The target is a SnoaL-like protein from Edaphobacter.

Target sequence: MLTNLLIIPTVKAAVEALQNVDRDAWNRLFTPKAVLYDDGSPRDLKRFTQESFGRERFICIDRVANNGFYIEGDFRSDESGTFRAYFNFELNDSGRIVRLDIGKVEDVA

Starting minibinder sequence: SSVEELVERIAELFRNEPVTIATYIRYARLIDALAESEAERERAMAAYQRLFAEALERQERREREESQ

Predicted structure:
């Protein structure tokens, strides 16, 4: 299963929403003021959802860190092909996403 | 060992609290704050994550059985 390493319910639900192209399920997981960073730069969360859903998805998720809030795997984009990507989630105490960081995993020695 | 003591303390606190994301965040923060080394933190966190996952599975199974 793509999500079998994911133990945090919100993180699992977020990945499932992305993979199933379920924008409403995805939107319900975020707080109204949630922020998105892409490779460290601010990005509009609503536009990300509009542009990425149905066009990008994880092929596998094989690394989890940050107490379950960081996930990493092979990611496929209609525009960019396949690359190694990370998602790092920050949740509030209610379990909703207040910040999401995404980007490419760079091979740095 | 101090790792086993941390896990036992977390497991005991876990049994007295609902299995929710708020509970997970709280105890993960406690492990991060109390661990004396990275190795100890990793062992304690891995143990806690297993307990949390098992507790969630039991809770979900119970909810399915109640809906039948």
């Amino acid at each position: 299963m793509l999500t079998n390493l994911l133990i945090i319910p919100t993180v699992k639900a977020a990945v499932e929403a992305l993979q199933n192209v379920d924008r409403d399920a995805w939107n319900r997981l975020f707080t109204p003021k949630a922020v998105l960073y892409d490779d460290g730069s601010p990005r509009d969360l609503k536009r990300f959802t509009q542009e990425s859903f149905g066009r990008e998805r994880f092929i596998c998720i094989d690394r989890v860190a940050n107490n379950g809030f960081y996930i990493e795997g092979d990611f496929r984009s209609d525009e960019s092909g396949t690359f190694r990507a990370y998602f790092n989630f920050e949740l509030n105490d209610s379990g909703r996403i207040v910040r999401l960081d995404i980007g490419k995993v760079e091979d740095v020695a | 060992s101090s790792v086993e003591e941390l896990v036992e303390r977390i497991a005991e606190l876990f049994r007295n609290e609902p299995v929710t994301i708020a509970t997970y965040i709280r105890y993960a923060r406690l492990i991060d704050a109390l661990a004396e080394s990275e190795a100890e933190r990793e062992r304690a966190m891995a143990a806690y994550q297993r307990l949390f996952a098992e507790a969630l599975e039991r809770q979900e199974r119970r909810e399915r059985e109640e809906s039948q």

Every structure and effect on binding described here comes from computation, not experiment.

## Mutant 1

For predicted binding, is changing the binder's isoleucine 21 to phenylalanine, arginine 29 to tyrosine and methionine 45 to leucine an upgrade or a downgrade? A downgrade. Originally, Ile21 rests against the target's Ile8, Leu91 and Gly95, Arg29 grazes Asp93, and Met45 meets Asn67. The mutant has no reliable placement, so the starting sequence remains the working design.

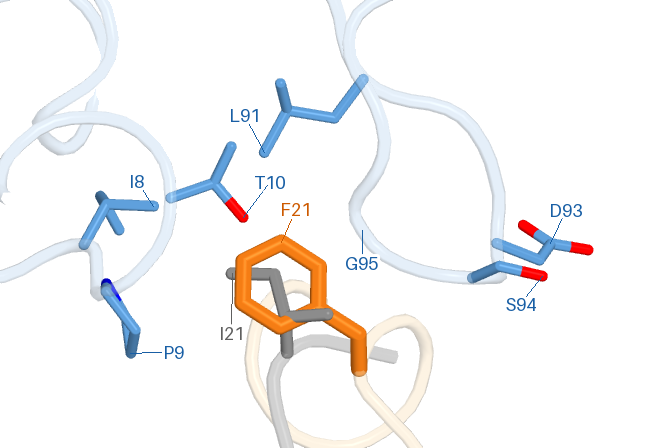
Isoleucine 21 to phenylalanine near Ile8, Leu91 and Gly95, with the old side chain gray, the new one orange and target residues blue. These views use one predicted model apiece and draw its polar contacts as dashes; a bond that most other predictions lack is treated as absent in the text.

## Mutant 2

If the working design acquires glutamine 49 to leucine, which way does predicted binding move? Downward. Gln49, on the binder's third helix, lies against the target's Ile7. Leucine might seem a natural partner for isoleucine, yet the modelled complex becomes uncertain, and the contacts do not explain why.

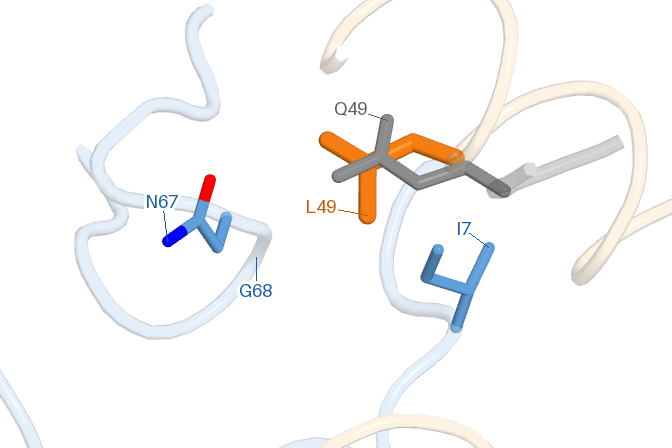
Glutamine 49 to leucine near the target's Ile7, Asn67 and Gly68.

## Mutant 3

True or false: arginine 29 to glutamate changes predicted binding very little. False; it deteriorates. Arg29, on the second helix, only brushes the target's Asp93, but the mutant finds no dependable pose. Placing a negative charge near that aspartate plausibly turns attraction into repulsion.

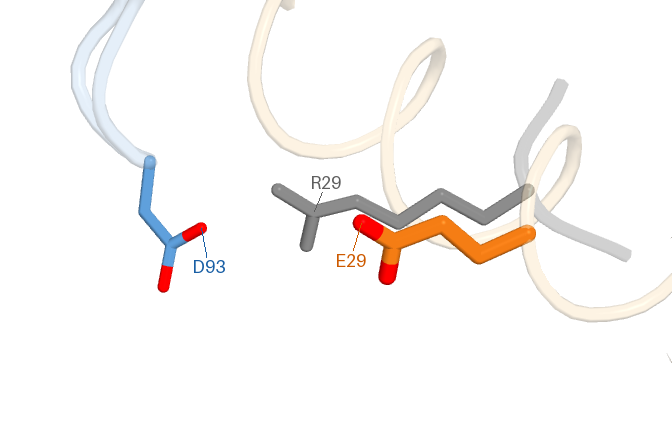
Arginine 29 to glutamate beside the target's Asp93.

## Mutant 4

Are alanine 22 to valine, methionine 45 to tyrosine and alanine 53 to valine together expected to increase affinity? No; a decrease is expected. The alanines lightly touch the target's Asp93 and Ile7, respectively, while Met45 leans on Asn67. All three replacements add bulk, and any could account for the uncertain docking.

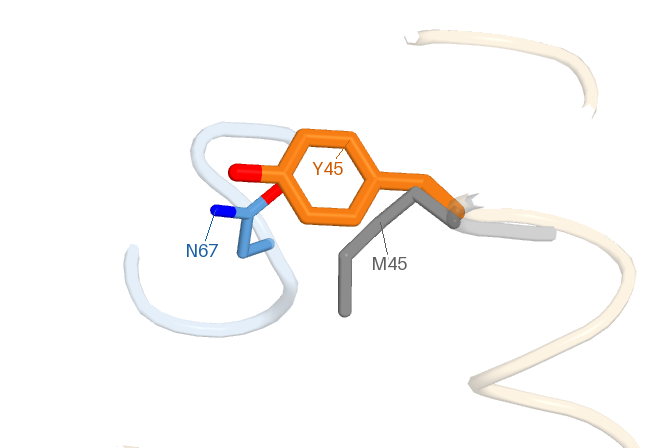
Methionine 45 to tyrosine near the target's Asn67, overlaid on the earlier design's pose.

## Mutant 5

Is predicted complex formation favoured or disfavoured by aspartate 32 to glutamate? Neither; it is about the same. Both side chains hydrogen-bond to the target's Asn67, so the extra methylene seems tolerated without adding anything. Asp32 stays.

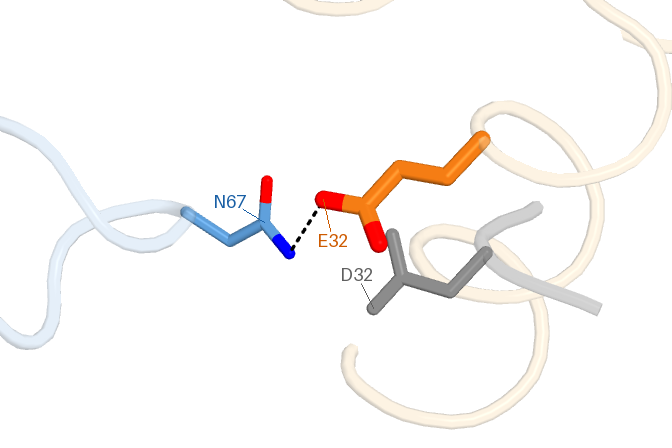
Aspartate 32 to glutamate beside the target's Asn67.

## Mutant 6

Is methionine 45 to leucine alone a predicted upgrade or downgrade? A downgrade. Met45 sits against the target's Asn67, whereas the leucine mutant cannot be placed with confidence. A flexible, uncharged chain may fit here better than a branched one.

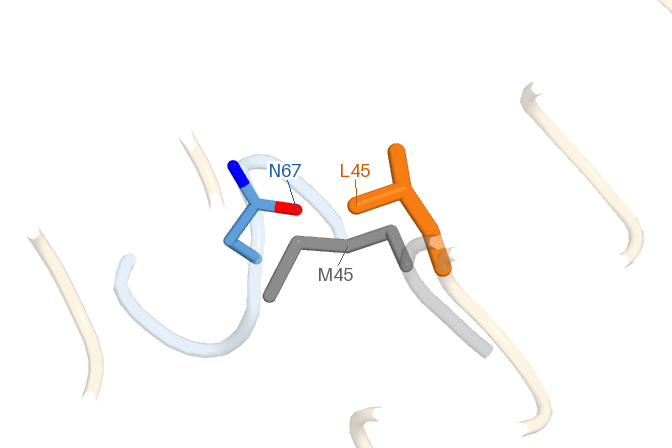
Methionine 45 to leucine beside the target's Asn67.

## Mutant 7

Where does predicted binding go with tyrosine 48 to phenylalanine? Upward, and this mutant becomes the working design. Neither residue keeps steady contact with the target, so the contacts offer no explanation. Removing the hydroxyl might improve packing within the binder.

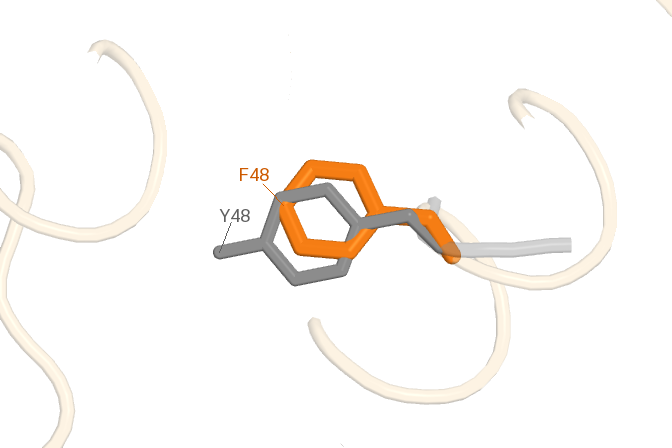
Tyrosine 48 to phenylalanine, with no target residue close enough to draw.

## Mutant 8

True or false: serine 2 to arginine with alanine 28 to leucine barely alters predicted binding. False; it deteriorates sharply. Ser2, on the first helix, has no lasting target contact, while Ala28 nestles against the target's Asn67. That makes position 28 the likelier cause, though the mutant gives no trustworthy pose to examine.

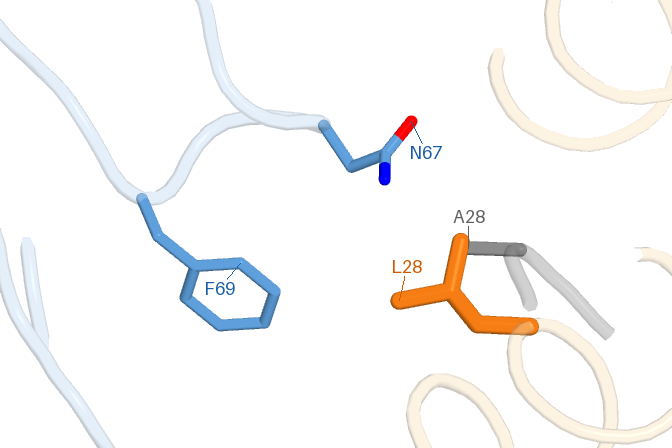
Alanine 28 to leucine near the target's Asn67 and Phe69.

## Mutant 9

Should alanine 28 to leucine with methionine 45 to lysine raise affinity? No; a large decrease is expected. Both original residues touch the target's Asn67, and changing them leaves the docking unresolved. Added bulk at 28 or added charge at 45 may disturb this shared contact in the current arrangement.

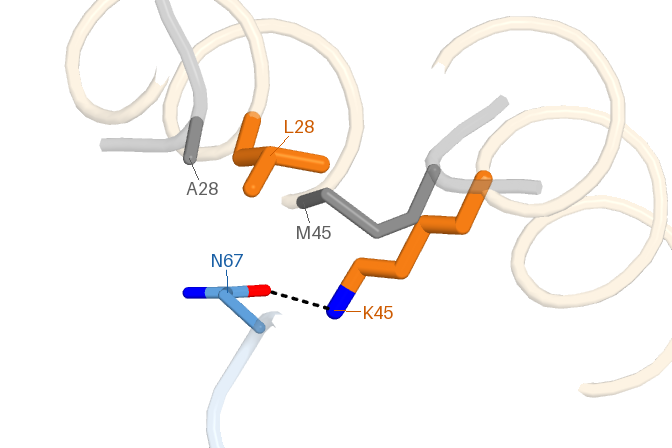
Alanine 28 to leucine and methionine 45 to lysine around the target's Asn67.

## Mutant 10

Do alanine 28 to valine, aspartate 32 to leucine and phenylalanine 52 to alanine favour the modelled complex? No, they strongly disfavour it, and no clear pose emerges. Leucine cannot reproduce Asp32's hydrogen bond to the target's Asn67, which Ala28 also touches. Alanine lacks the ring with which Phe52 skims Ile7 and Pro9. These effects cannot be separated.

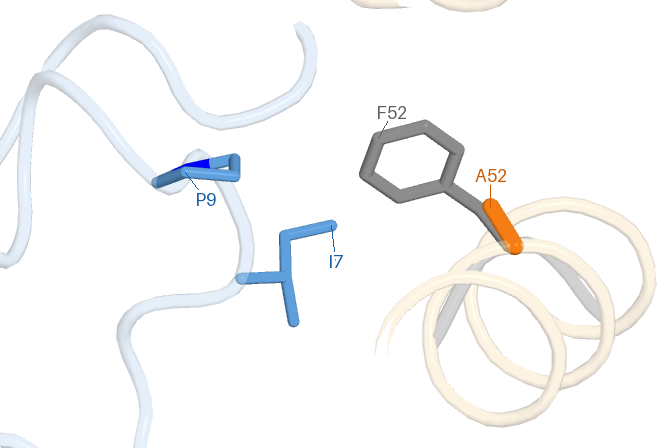
Phenylalanine 52 to alanine near the target's Ile7 and Pro9, overlaid on the earlier design's pose.

## Mutant 11

Is alanine 11 to glycine with isoleucine 21 to threonine a predicted upgrade or downgrade? A large upgrade, and both mutations carry forward. Position 11 makes no steady target contact before or after. Thr21 keeps isoleucine's contacts with the target's Ile8 and Gly95, and now also touches Thr10, hydrogen-bonding to its backbone and side chain.

Along the same helix, Ala22 now meets the target's Ser94, Ile25 meets Leu91, and Arg29 forms a salt bridge with Asp93. Threonine's hydroxyl plausibly anchors this closer fit, although Gly11 may contribute.

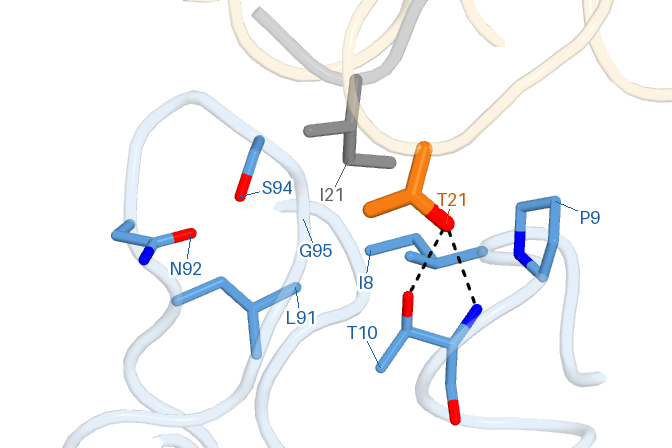
Isoleucine 21 to threonine near the target's Ile8, Thr10 and Gly95.

## Mutant 12

If the working design takes on asparagine 16 to arginine, where does predicted binding move? It stays essentially flat. Neither side chain engages the target consistently, so the added charge apparently finds no partner there. Asn16 is retained.

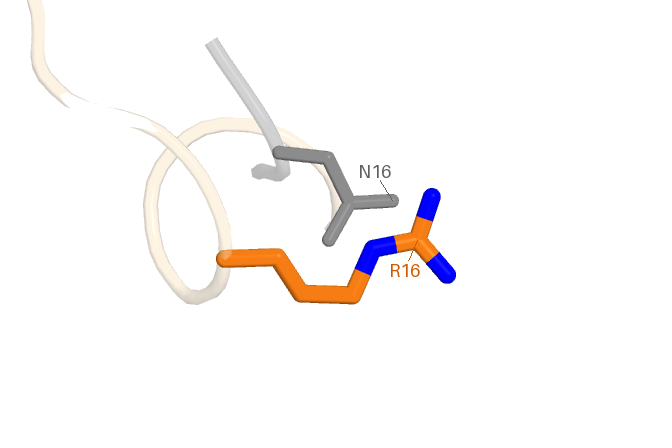
Asparagine 16 to arginine, with no target residue within drawing range.

## Mutant 13

True or false: alanine 22 to methionine with isoleucine 25 to phenylalanine has little effect on predicted binding. False; it falls steeply. Ala22 fits against the target's Ser94, and Ile25 against Phe69 and Leu91. The mutant lacks a convincing pose, perhaps because one or both larger side chains crowd the second helix away.

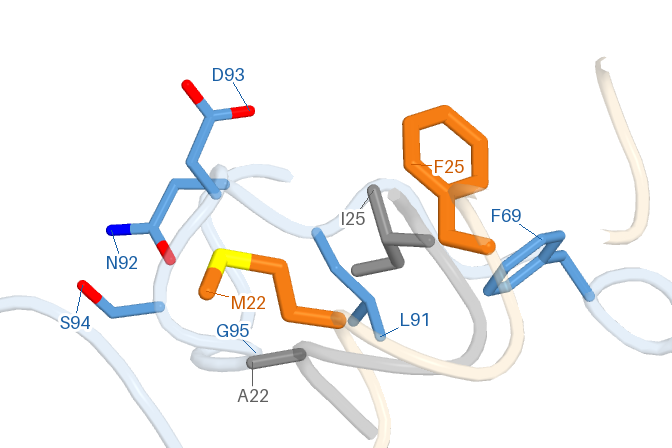
Alanine 22 to methionine and isoleucine 25 to phenylalanine near the target's Phe69, Leu91 and Ser94.

## Mutant 14

Are alanine 28 to leucine, alanine 47 to glutamate and glutamate 63 to alanine expected to increase affinity? Yes, and all three enter the working design. Ala28 by now has no steady target contact, whereas Leu28 reaches the target's Asn67 and Phe69. Gln49 gains a hydrogen bond to Asn67 as Met45 loses touch with it. Positions 47 and 63 make no lasting contact.

Leu28 also appears in mutants 8 and 9, which fare badly. The fit established since mutant 11 may leave a gap for it, but its accompanying mutations differ too, so the credit is uncertain.

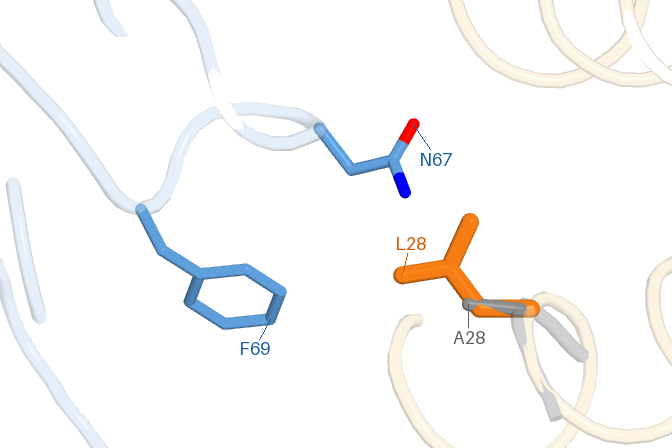
Alanine 28 to leucine against the target's Asn67 and Phe69.

## Mutant 15

Is the predicted complex favoured or disfavoured by threonine 21 to isoleucine, isoleucine 25 to lysine and leucine 28 to alanine? Strongly disfavoured. Ile21 loses the hydrogen bonds to the target's Thr10, and Ala28 keeps Asn67 but falls short of Phe69. Lys25 touches Phe69, hydrogen-bonds to Leu91's backbone and pairs with Asp93, while Arg29 loses its own bridge to Asp93. The new contacts apparently cannot repay the losses.

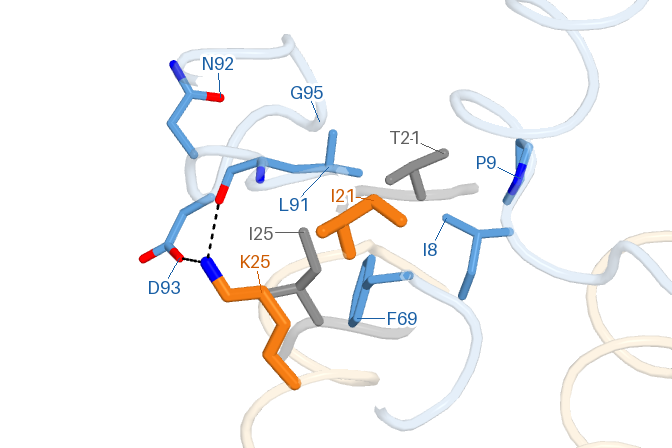
Threonine 21 to isoleucine and isoleucine 25 to lysine near the target's Phe69, Leu91, Asp93 and Gly95.

## Mutant 16

Do threonine 21 to glutamine, phenylalanine 52 to serine and leucine 56 to valine make a predicted upgrade or downgrade? A large downgrade, with no reliable pose. Glutamine may be too long to copy Thr21's bonds to the target's Thr10. Phe52 and Leu56 both cover the target's Ile7 and Pro9, so shrinking them probably costs hydrophobic packing.

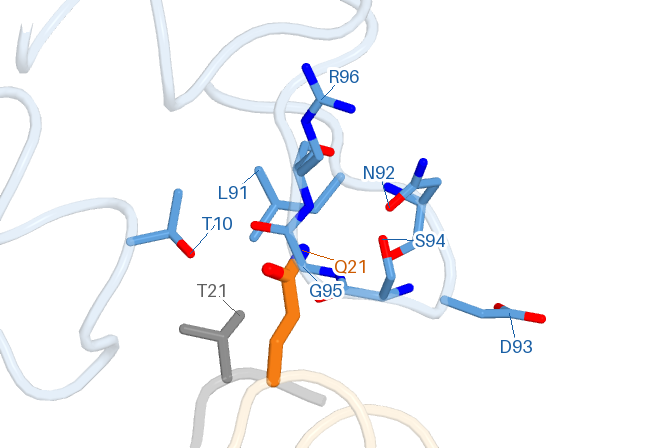
Threonine 21 to glutamine near the target's Thr10 and Gly95, overlaid on the earlier design's pose.

## Mutant 17

Which way does predicted binding move with tyrosine 24 to alanine and glutamine 49 to methionine? Far downward, and the placement becomes doubtful. Tyr24 lies against the target's Ile7, Ile8 and Phe69 and hydrogen-bonds to Asn67's backbone; alanine lacks both ring and hydroxyl. Methionine could still touch Ile7 but lacks the amide with which Gln49 bonds to Asn67. Either loss could matter.

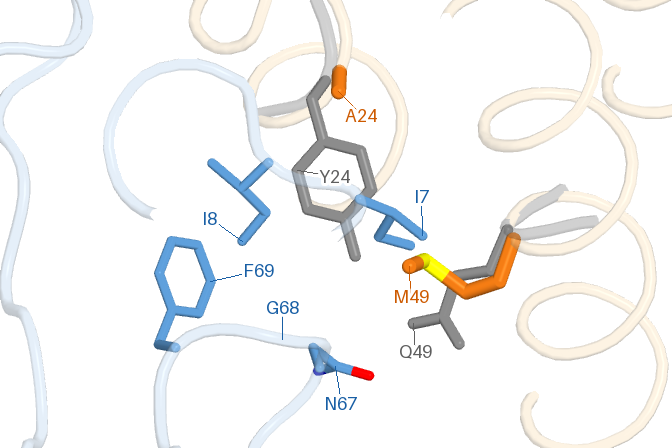
Tyrosine 24 to alanine and glutamine 49 to methionine near the target's Ile7, Asn67 and Phe69, overlaid on the earlier design's pose.

## Mutant 18

True or false: threonine 21 to valine with isoleucine 25 to glutamine hardly changes predicted binding. False; it drops greatly. Valine resembles threonine in shape and still touches the target's Ile8 and Gly95, but without a hydroxyl it loses the bonds to Thr10. Gln25 only grazes Leu91, where isoleucine fits closely, and Ala22 loses Ser94. Both mutations may contribute.

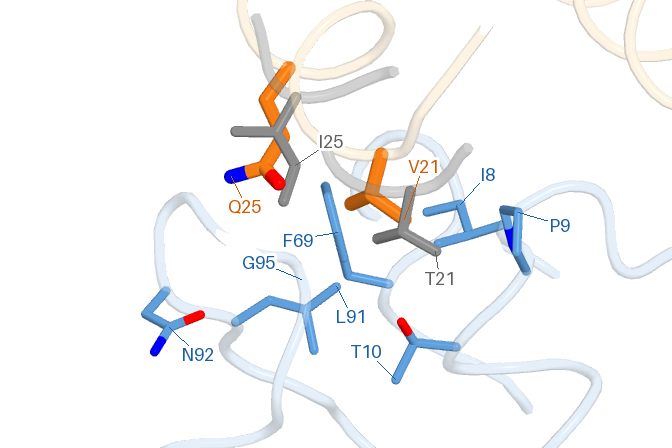
Threonine 21 to valine and isoleucine 25 to glutamine near the target's Ile8, Thr10 and Leu91.

## Mutant 19

Is threonine 21 to asparagine with tyrosine 24 to glutamine expected to increase affinity? No; a large decrease is expected, and the pose is unresolved. Both replacements can form hydrogen bonds, but asparagine may lack Thr21's geometry for the target's Thr10, and glutamine lacks the ring Tyr24 sets against Ile7, Ile8 and Phe69.

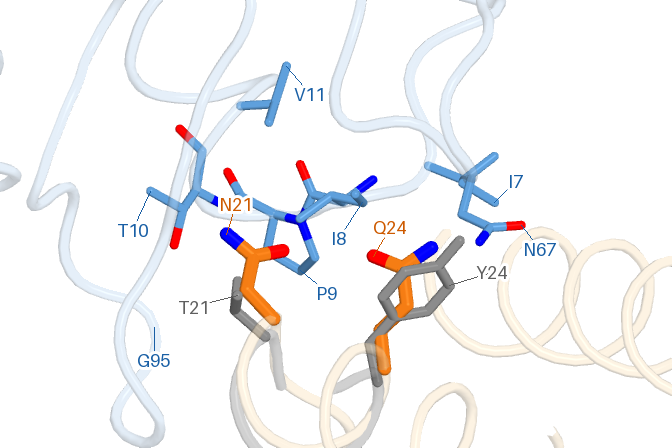
Threonine 21 to asparagine and tyrosine 24 to glutamine near the target's Ile7, Ile8 and Thr10, overlaid on the earlier design's pose.

## What the predictions favor

The best design is mutant 14, carrying Gly11, Thr21, Leu28, Glu47, Phe48 and Ala63. Its interface is confidently modelled, and its predicted binding is far better than the starting design's.

Final sequence: SSVEELVERIGELFRNEPVTTATYIRYLRLIDALAESEAERERAMAEFQRLFAEALERQERRAREESQ

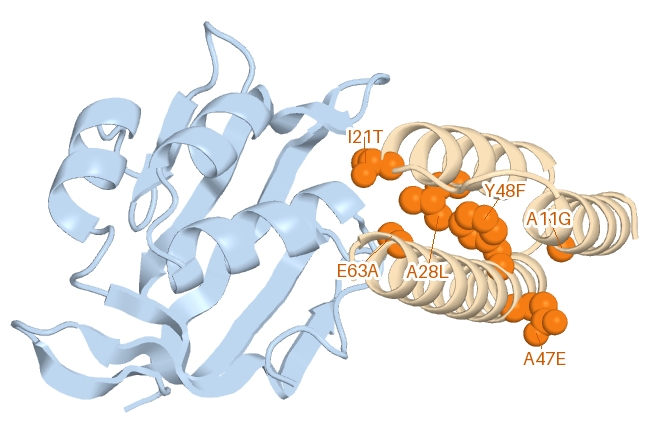
The final complex, with the target pale blue, the binder pale orange and side chains that differ from the start as orange spheres.

On the binder's second helix, the predictions favor a small hydroxyl-bearing threonine at 21 for the target's Thr10, and tyrosine at 24 to cover Ile7, Ile8 and Phe69 while bonding to Asn67's backbone. They favor a small residue at 22 beside Ser94, aliphatic side chains at 25 and 28 for Leu91 and Phe69, and a positive charge at 29 for Asp93.

On the third helix, hydrophobic Phe52 and Leu56 cover the target's Ile7 and Pro9, Ala53 adds contact with Ile7, and Gln49 supplies an amide for Asn67. Glu60, never varied, forms a salt bridge with the target's Lys12.

The predictions argue against an acidic residue at 29 and, in the starting design, leucine at 45 or 49. Less certainly, since these mutations come in combinations, they discourage replacing Thr21 or Tyr24, enlarging 22, making 25 aromatic or polar, and shrinking 52 and 56.